# Mutating a minibinder against a pentatricopeptide repeat protein

The starting design is a helical minibinder of 90 residues, and its target is a pentatricopeptide repeat superfamily protein from Rosaceae, possibly a single domain of it.

Target sequence: MEGKKLDVNIVIYTILIEGLCIAGKIESARVLFRGLSSKGLQPNARTYNIMIKGLCIGGLTCEAEKLLTEMEEKVCSPDGYSYNIIIQGFINNNETDRAMELIQQMVERGSLRMHQLQN

Starting design: MLSEEEEVIIIEVWKEGLIKRLKKLIDELNKNPEKEEEIIKEIAYFLKSVIDIVGDNDNPALIYMFKDIVEVMVKELPEEVLIKIIKLLN

Here is the predicted structure of the unmutated complex.
Amino acid sequence: MEGKKLDVNIVIYTILIEGLCIAGKIESARVLFRGLSSKGLQPNARTYNIMIKGLCIGGLTCEAEKLLTEMEEKVCSPDGYSYNIIIQGFINNNETDRAMELIQQMVERGSLRMHQLQN
Amino acid sequence: MLSEEEEVIIIEVWKEGLIKRLKKLIDELNKNPEKEEEIIKEIAYFLKSVIDIVGDNDNPALIYMFKDIVEVMVKELPEEVLIKIIKLLN
Repeated sequence: MEGKKLDVNIVIYTILIEGLCIAGKIESARVLFRGLSSKGLQPNARTYNIMIKGLCIGGLTCEAEKLLTEMEEKVCSPDGYSYNIIIQGFINNNETDRAMELIQQMVERGSLRMHQLQN
Repeated sequence: MLSEEEEVIIIEVWKEGLIKRLKKLIDELNKNPEKEEEIIKEIAYFLKSVIDIVGDNDNPALIYMFKDIVEVMVKELPEEVLIKIIKLLN
């Protein structure tokens, strides 16, 4: 029962975070996201992706990158969608060098996997 | 016993009432800056009540209702007010 209630509550608070991000209220979204632990809630991959996207829209690309790292450490490896969000965020914020570094990392990861499959 | 159609209608009527109450609180905030702290507390209690009801019920229609209520709130309120509301949810 408590596990189901916690899952529903993270969905509800993720909706609130998303609404704040879409409306451009990024600081409010940050405060709510960081307050989830005090409510006993663990952000899931969707929660992280929504917050990363909002940070990028708000120009907070350094924090978005830190959150991507945190997601990998606490929840799961970021997927192609997560990387696409932050790469687009870097490009839209004129941080093309950072975007190219991350793209190169993705190519190397894909190249290693494809190289291994071919071998 | 309510049909799915009757339940959706009831939730829509309830949503309209909740949105009207929220908009009234926002209007009072704009008209009465001296009562800002009091009205922000009322909005926070309103939001917490809705969150609790939606969280206590396994009903997708209530989730959609919540999304609509959130959209009104985040569009109508300035960010400094929203931060105060969010901190009161803790």

Every structure and effect described here comes from computer prediction rather than measurement.

The binder lays its second, third and fourth helices across a largely hydrophobic surface. On helix 2, Ile51 and Val54 meet target Ile12, and Asp56 forms a salt bridge with target Lys5. On helix 3, Phe66, Lys67, Val70 and Val74 follow the target helix that runs from Ile12 to Ala23. On helix 4, Glu79 hydrogen bonds to the target backbone at Ile26, Glu27 and Ser28, while Leu82 and Ile86 cover nearby nonpolar side chains.

Each design is made from the best design so far and compared with it. Mutations carry forward only when predicted binding improves.

## Ile43 to Val and Val74 to Ala

Binder Ile43, on helix 2, has no lasting contact with the target. Val74 rests against target Gly19, Leu20 and Ala23, and its backbone hydrogen bonds to target Lys25.

With both shortened, the design is predicted to bind better, and the mutations are kept. Ala74 retains the Leu20 contact and the hydrogen bond, while binder Phe66, Val70 and Ile86 newly reach target Leu16, Gly19 and Leu20, respectively. A smaller side chain may let the helices settle closer, though Val43 could also contribute.

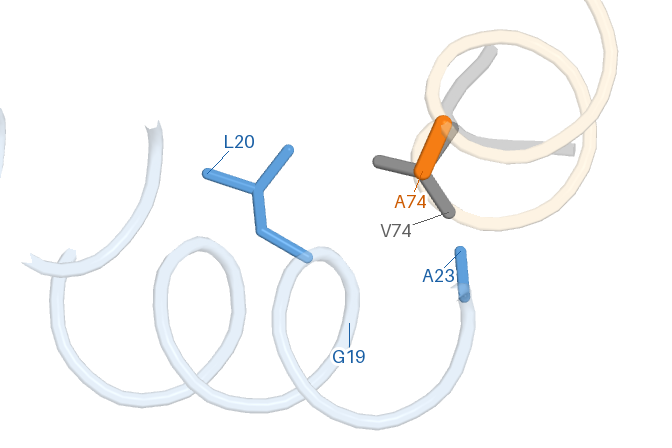
Val74 to Ala beside target Gly19, Leu20 and Ala23, with the old side chain in gray, the new one in orange and target residues in blue. The close-ups each come from a single predicted structure, whose polar contacts are dashed; the text follows the consensus of the predictions, so the two can differ.

## Gly55 to Ala, Val70 to Ile and Ile86 to Phe

Binder Gly55 only grazes target Val8, Asn9 and Ile12. Val70 touches target Leu16 and Gly19, and Ile86 touches target Leu20, Val31 and Leu32.

Enlarging all three makes predicted binding worse. Ile70 adds target Ile15, and Phe86 trades target Val31 for Leu16 and Ser28, but binder Ala74 and Leu82 both lose target Leu20. The added bulk may disturb a close fit, although no single mutation can be blamed.

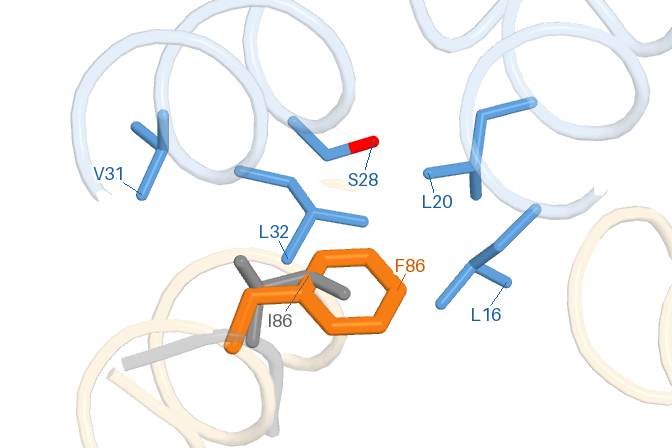
Ile86 to Phe among target Leu16, Leu20, Ser28, Val31 and Leu32.

## Asp56 to Leu, Leu82 to Ala and Ile86 to Arg

Binder Asp56 pairs with target Lys5. Leu82 lies against target Leu20 and Lys25, and Ile86 against target Leu20, Val31 and Leu32.

This design is predicted to bind far worse, and it cannot be placed reliably on the target. Chemistry suggests several possible causes: the salt bridge is removed, alanine leaves a gap, and arginine brings a charge to a hydrophobic patch.

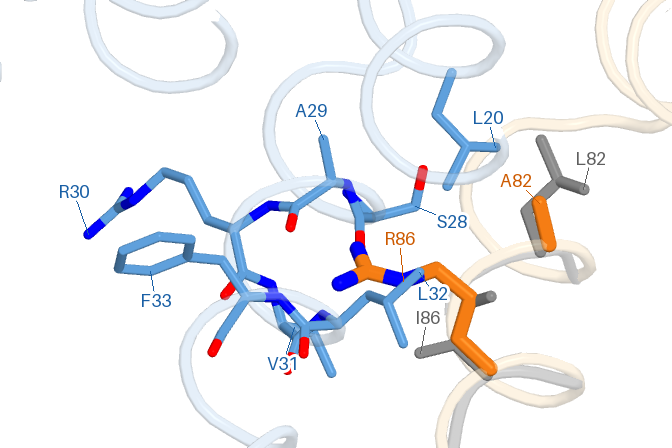
Ile86 to Arg and Leu82 to Ala, overlaid on the earlier design's pose, with target Leu20 and Ser28 through Phe33.

## Lys48 to Pro and Ile51 to Leu

On binder helix 2, Lys48 makes no regular target contact, while Ile51 sits against target Ile12 and Tyr13.

The pair gives a design expected to bind worse. Leu51 keeps only Tyr13, and binder Ile86 loses target Leu20. Proline lacks the backbone hydrogen that a helix uses for bonding and may distort helix 2, or leucine's different branching may fit less well.

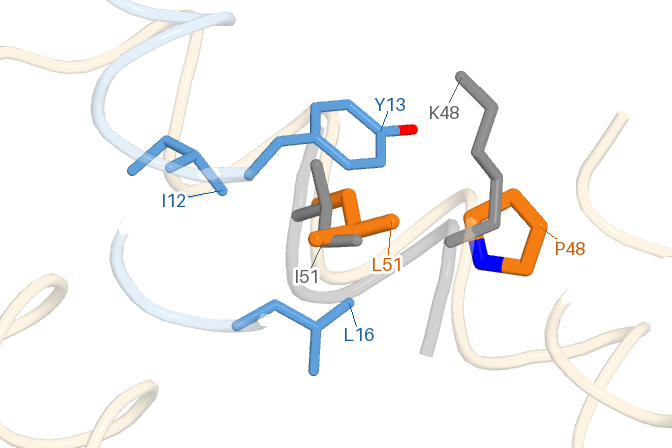
Ile51 to Leu and Lys48 to Pro, with target Ile12, Tyr13 and Leu16.

## Lys67 to Arg

Binder Lys67, on helix 3, leans on target Ile15.

Predicted binding is about the same with arginine. Arg67 keeps that contact and lies near target Arg46, which is also positive. Lysine and arginine both have a long nonpolar stem, which probably serves Ile15 equally well.

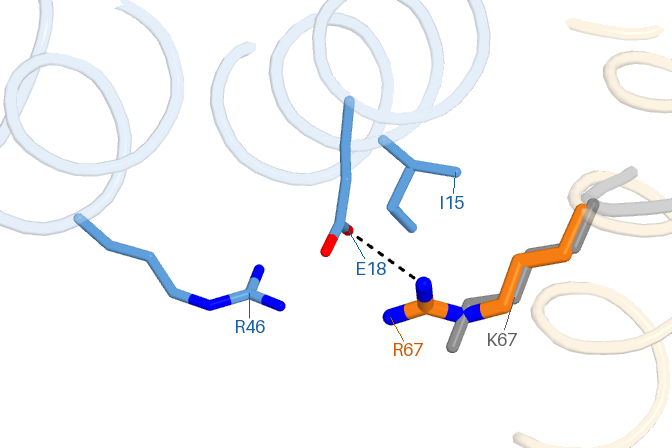
Lys67 to Arg near target Ile15, Glu18 and Arg46.

## Gly55 to Arg and Lys67 to Arg

Binder Gly55 has no side chain to offer the nearby target Val8, Asn9 and Ile12. Lys67 contacts target Ile15.

Together, the mutations leave predicted binding essentially unchanged. Arg55 lies along Val8, Asn9 and Ile12 and hydrogen bonds to Asn9. However, it also approaches target Lys5, as Arg67 approaches target Arg46, so repulsion between like charges may offset the new packing.

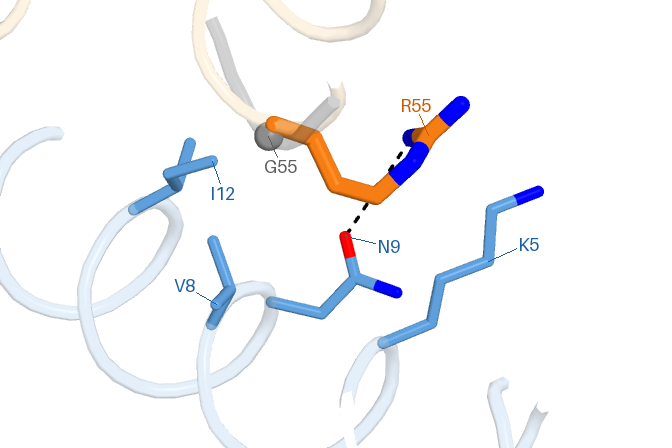
Gly55 to Arg with target Lys5, Val8, Asn9 and Ile12.

## Ile11 to Ala, Gly55 to Arg and Ile69 to Val

Binder Ile11, on helix 1, and Ile69, on helix 3, have no consistent target contacts. Gly55 again just brushes target Val8, Asn9 and Ile12.

The result is predicted to bind better and becomes the best design so far. Arg55 rests on Val8 and Ile12, this time without crowding target Lys5, although binder Asp56 loses its salt bridge to that lysine. The extra packing may help, but Arg55 brought no gain alongside Arg67. The two shortened side chains could therefore matter too, perhaps by adjusting how the binder's helices fit together.

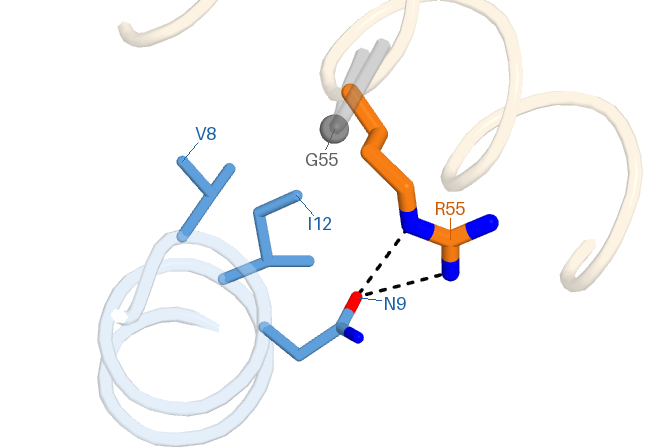
Gly55 to Arg with target Val8, Asn9 and Ile12.

## Ala74 to Met

Binder Ala74 touches target Leu20 and makes a backbone hydrogen bond to target Lys25.

With this one mutation, the design is predicted to bind far worse, and no dependable bound arrangement emerges. The likely reason is space: the binder passes close to the target here, leaving little room for a long side chain, even a hydrophobic one.

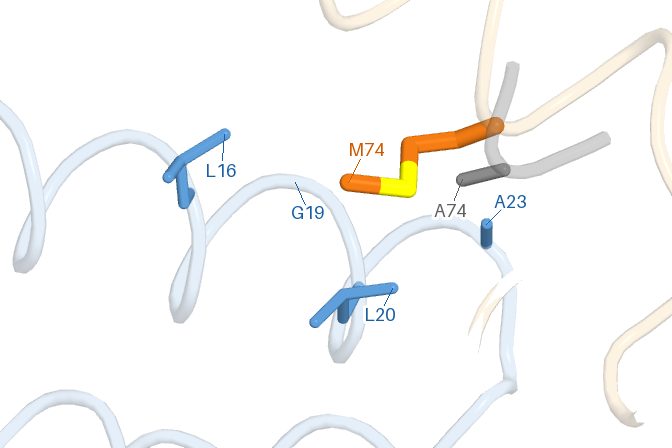
Ala74 to Met with target Leu16, Gly19, Leu20 and Ala23.

## Lys67 to Arg with Arg55 in place

Binder Lys67 still touches target Ile15 in the design that now carries Ala11, Arg55 and Val69.

Arginine again makes no appreciable difference to predicted binding. It preserves the Ile15 contact and this time is not close to target Arg46, so that charge alone is unlikely to explain the lack of gain.

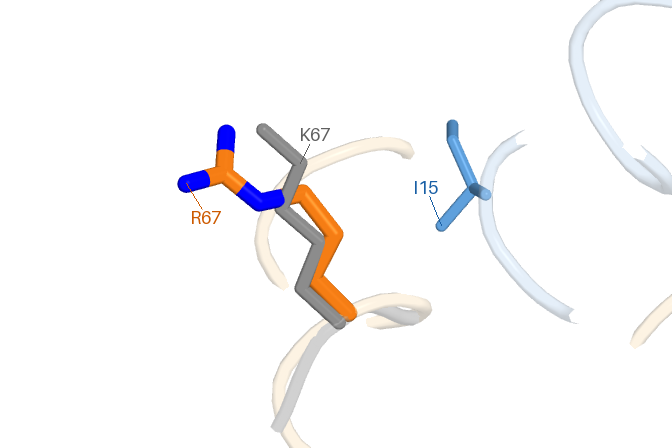
Lys67 to Arg beside target Ile15.

## Ile51 to Met

Binder Ile51 covers target Ile12 and Tyr13.

The methionine version is expected to bind about as well. Met51 reaches both residues, though binder Phe66 loses target Leu16. A flexible nonpolar chain seems able to stand in for isoleucine without adding anything.

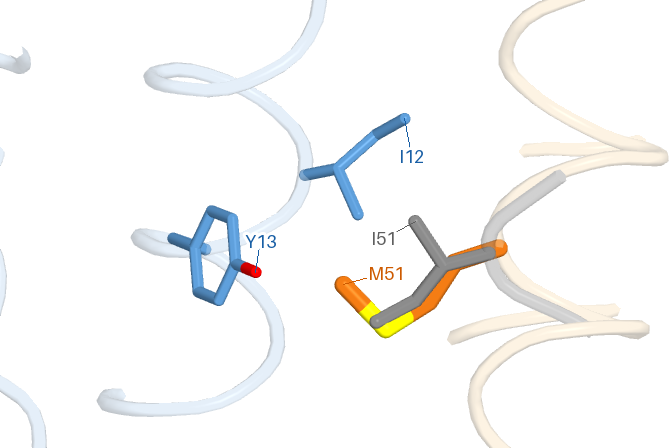
Ile51 to Met against target Ile12 and Tyr13.

## Ile51 to Met and Lys67 to Arg

This design alters both binder Ile51, which meets target Ile12 and Tyr13, and Lys67, which meets target Ile15.

Predicted binding holds level. Both new side chains keep those contacts, with Arg67 near target Arg46. Binder Arg55 gains target Asn9, while Phe66 loses target Leu16. These individually neutral mutations show no sign of cooperating.

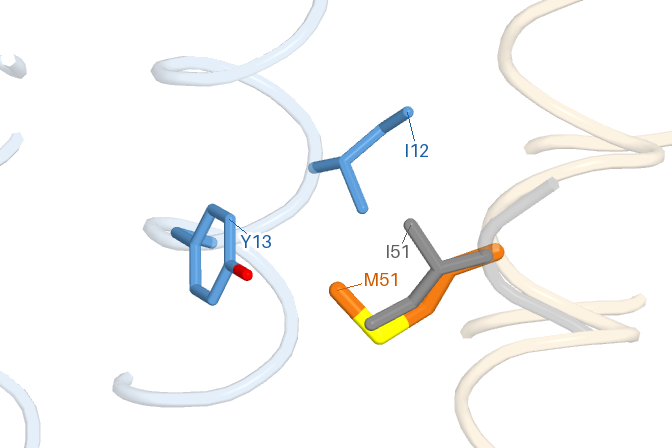
Ile51 to Met in the double mutant, with target Ile12 and Tyr13.

## Val13 to Lys

Binder Val13 sits on helix 1 and has no stable contact with the target.

The prediction is for better binding, so Lys13 joins the best design so far. It has no stable target contact either, and the contacts do not explain the gain. An indirect effect on the binder's own fold is possible, since lysine suits a helix better than valine does.

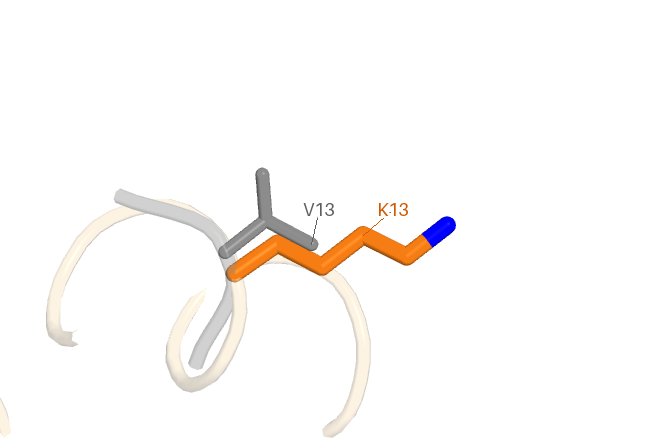
Val13 to Lys, with no target residue near enough to show.

## Ile51 to Val and Ala74 to Asp

Binder Ile51 contacts target Ile12 and Tyr13. Ala74 sits against target Leu20, with its backbone bonded to target Lys25.

Far worse binding is predicted, and the binder's position becomes uncertain. Aspartate would probably have to shed water to bury its charge beside Leu20, in a spot that already seems cramped. Valine at position 51 may also cost some packing, and the two effects cannot be separated.

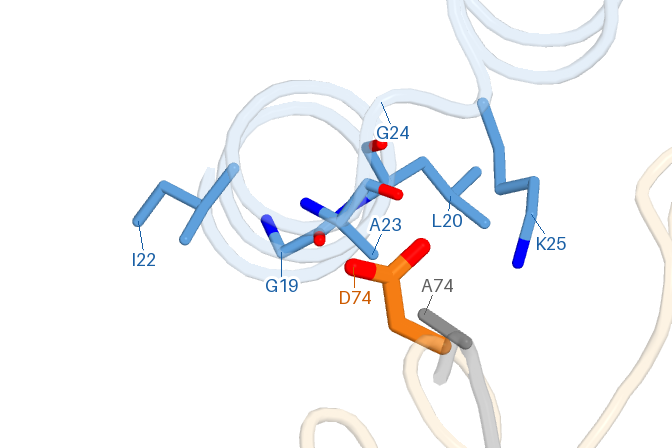
Ala74 to Asp, superimposed on the earlier design's pose, with target Gly19, Leu20 and Ile22 through Lys25.

## Ala74 to Ile and Glu79 to Asp

Binder Ala74 adjoins target Leu20. Glu79 lies against target Lys25 and Glu27 and hydrogen bonds to the target backbone from Ile26 to Ser28.

This combination is predicted to bind worse. Ile74 adds target Gly19, but binder Val70 loses that residue and Leu82 loses target Leu20. The shorter Asp79 still touches Lys25, while its hydrogen bonds now go only to Ser28. Binder Asp56 regains its salt bridge, evidently without making up the loss. Extra bulk at position 74, reduced reach at 79, or both may be responsible.

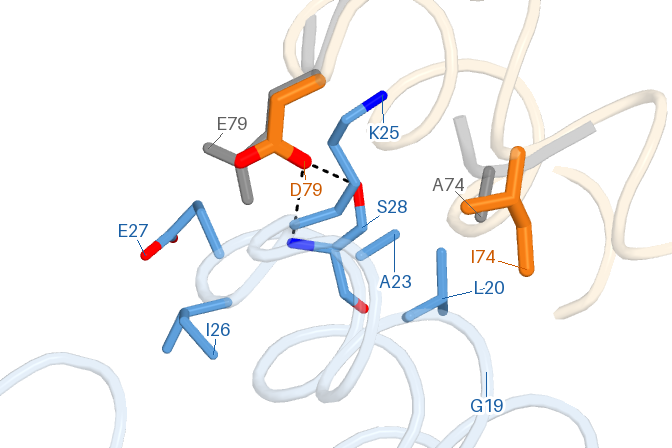
Glu79 to Asp and Ala74 to Ile, with target Gly19, Leu20, Ala23 and Lys25 through Ser28.

## Ala61 to Phe and Ile83 to Leu

Binder Ala61, on helix 3, has no persistent target contact. Ile83, on helix 4, touches target Glu27 and Ser28.

Little changes in predicted binding. Phe61 stays out of the interface, while Leu83 adds target Val31 and a backbone hydrogen bond to Ser28. Meanwhile, binder Lys87 loses Val31, and Glu79 trades its bond to the target's Ile26 backbone for one to Ser28. Gains and losses appear to balance.

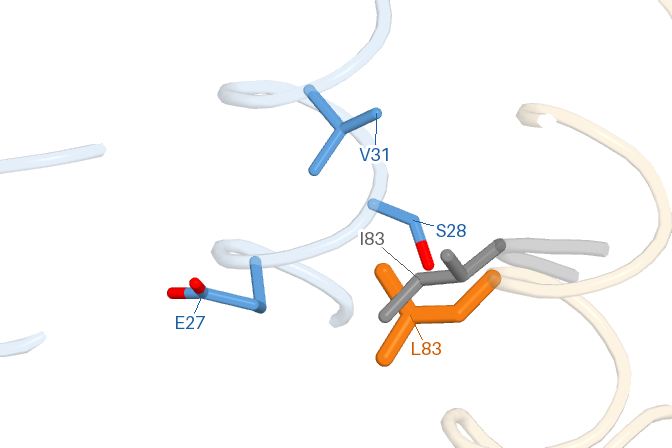
Ile83 to Leu beside target Glu27, Ser28 and Val31.

## Lys67 to Arg and Val81 to Ala

In the best design so far, binder Lys67 touches target Ile15 and lies near target Arg46. Val81, on helix 4, does not regularly meet the target.

The design is predicted to bind much as before. Arg67 has the same neighbors as lysine and Ala81 gains none on the target, consistent with an undisturbed interface.

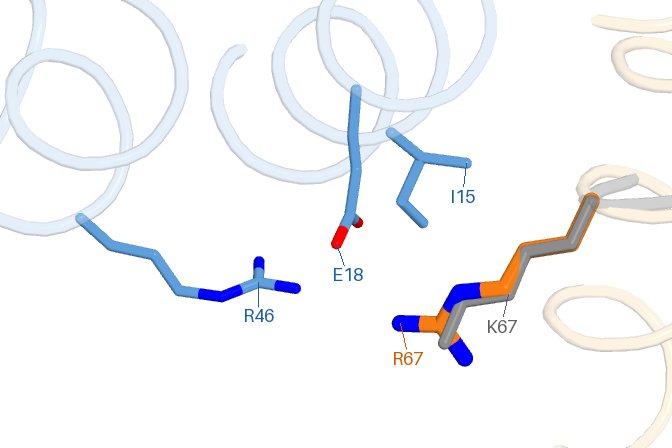
Lys67 to Arg with target Ile15, Glu18 and Arg46.

## Asp58 to Asn

Binder Asp58 lies in the loop between helices 2 and 3, without a lasting target contact.

Removing its charge has no clear effect on predicted binding. Asn58 also stays out of the interface, and its similar shape probably leaves the loop intact.

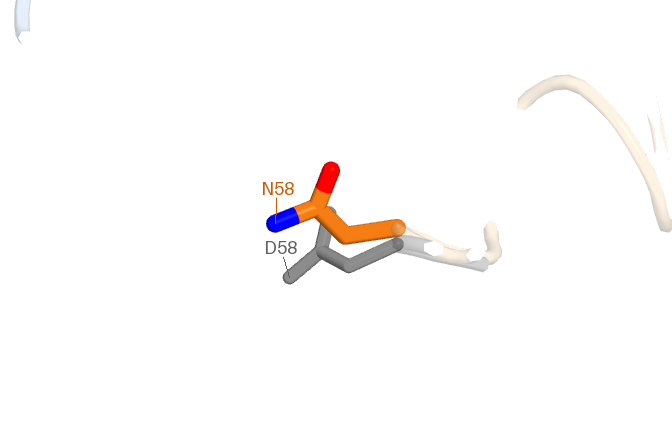
Asp58 to Asn, with no target residue close enough to appear.

## What the predictions favor against this target

The best design overall carries Ile11 to Ala, Val13 to Lys, Ile43 to Val, Gly55 to Arg, Ile69 to Val and Val74 to Ala. It is predicted to bind far better than the starting design, with a confidently modelled interface.

Final design: MLSEEEEVIIAEKWKEGLIKRLKKLIDELNKNPEKEEEIIKEVAYFLKSVIDIVRDNDNPALIYMFKDVVEVMAKELPEEVLIKIIKLLN

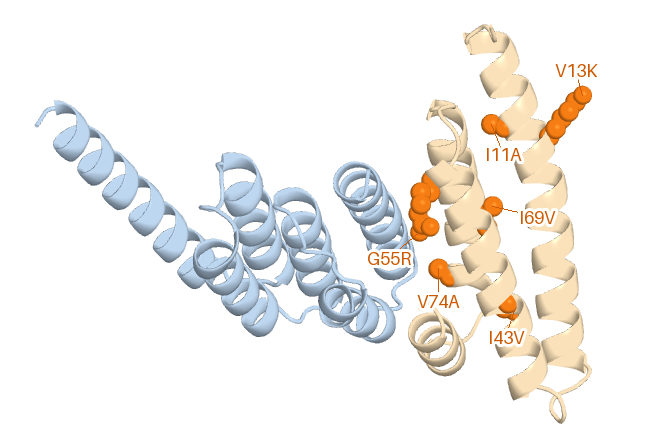
The final complex, with the target in pale blue, the binder in pale orange and side chains that differ from the start as orange spheres.

The predictions favor a close-fitting hydrophobic face. Binder Ile51, Val54, Ile63, Phe66 and Val70 cover the target from Ile12 to Gly19, while Leu82 and Ile86 cover target Leu20, Val31 and Leu32. Position 74 appears to need a small nonpolar residue, with alanine the most favored of those tried.

Polar contacts border this face. Binder Glu79 reaches the target backbone from Ile26 to Ser28, the backbones of Ala74 and Leu77 bond to target Lys25, and Leu89 and Asn90 bond to target Lys39. Arg55 extends the packing to target Val8 and Asn9, though its own benefit is not isolated. Methionine at 51, arginine at 67 and leucine at 83 are tolerated without gain. Away from the interface, lysine is favored over valine at binder position 13.

The clearest thing to avoid is methionine at 74. On the less direct evidence of combined mutations, the predictions also disfavor aspartate or isoleucine there, added bulk at 70 and 86, a charge at 86, shorter side chains at 79 and 82, and proline within helix 2.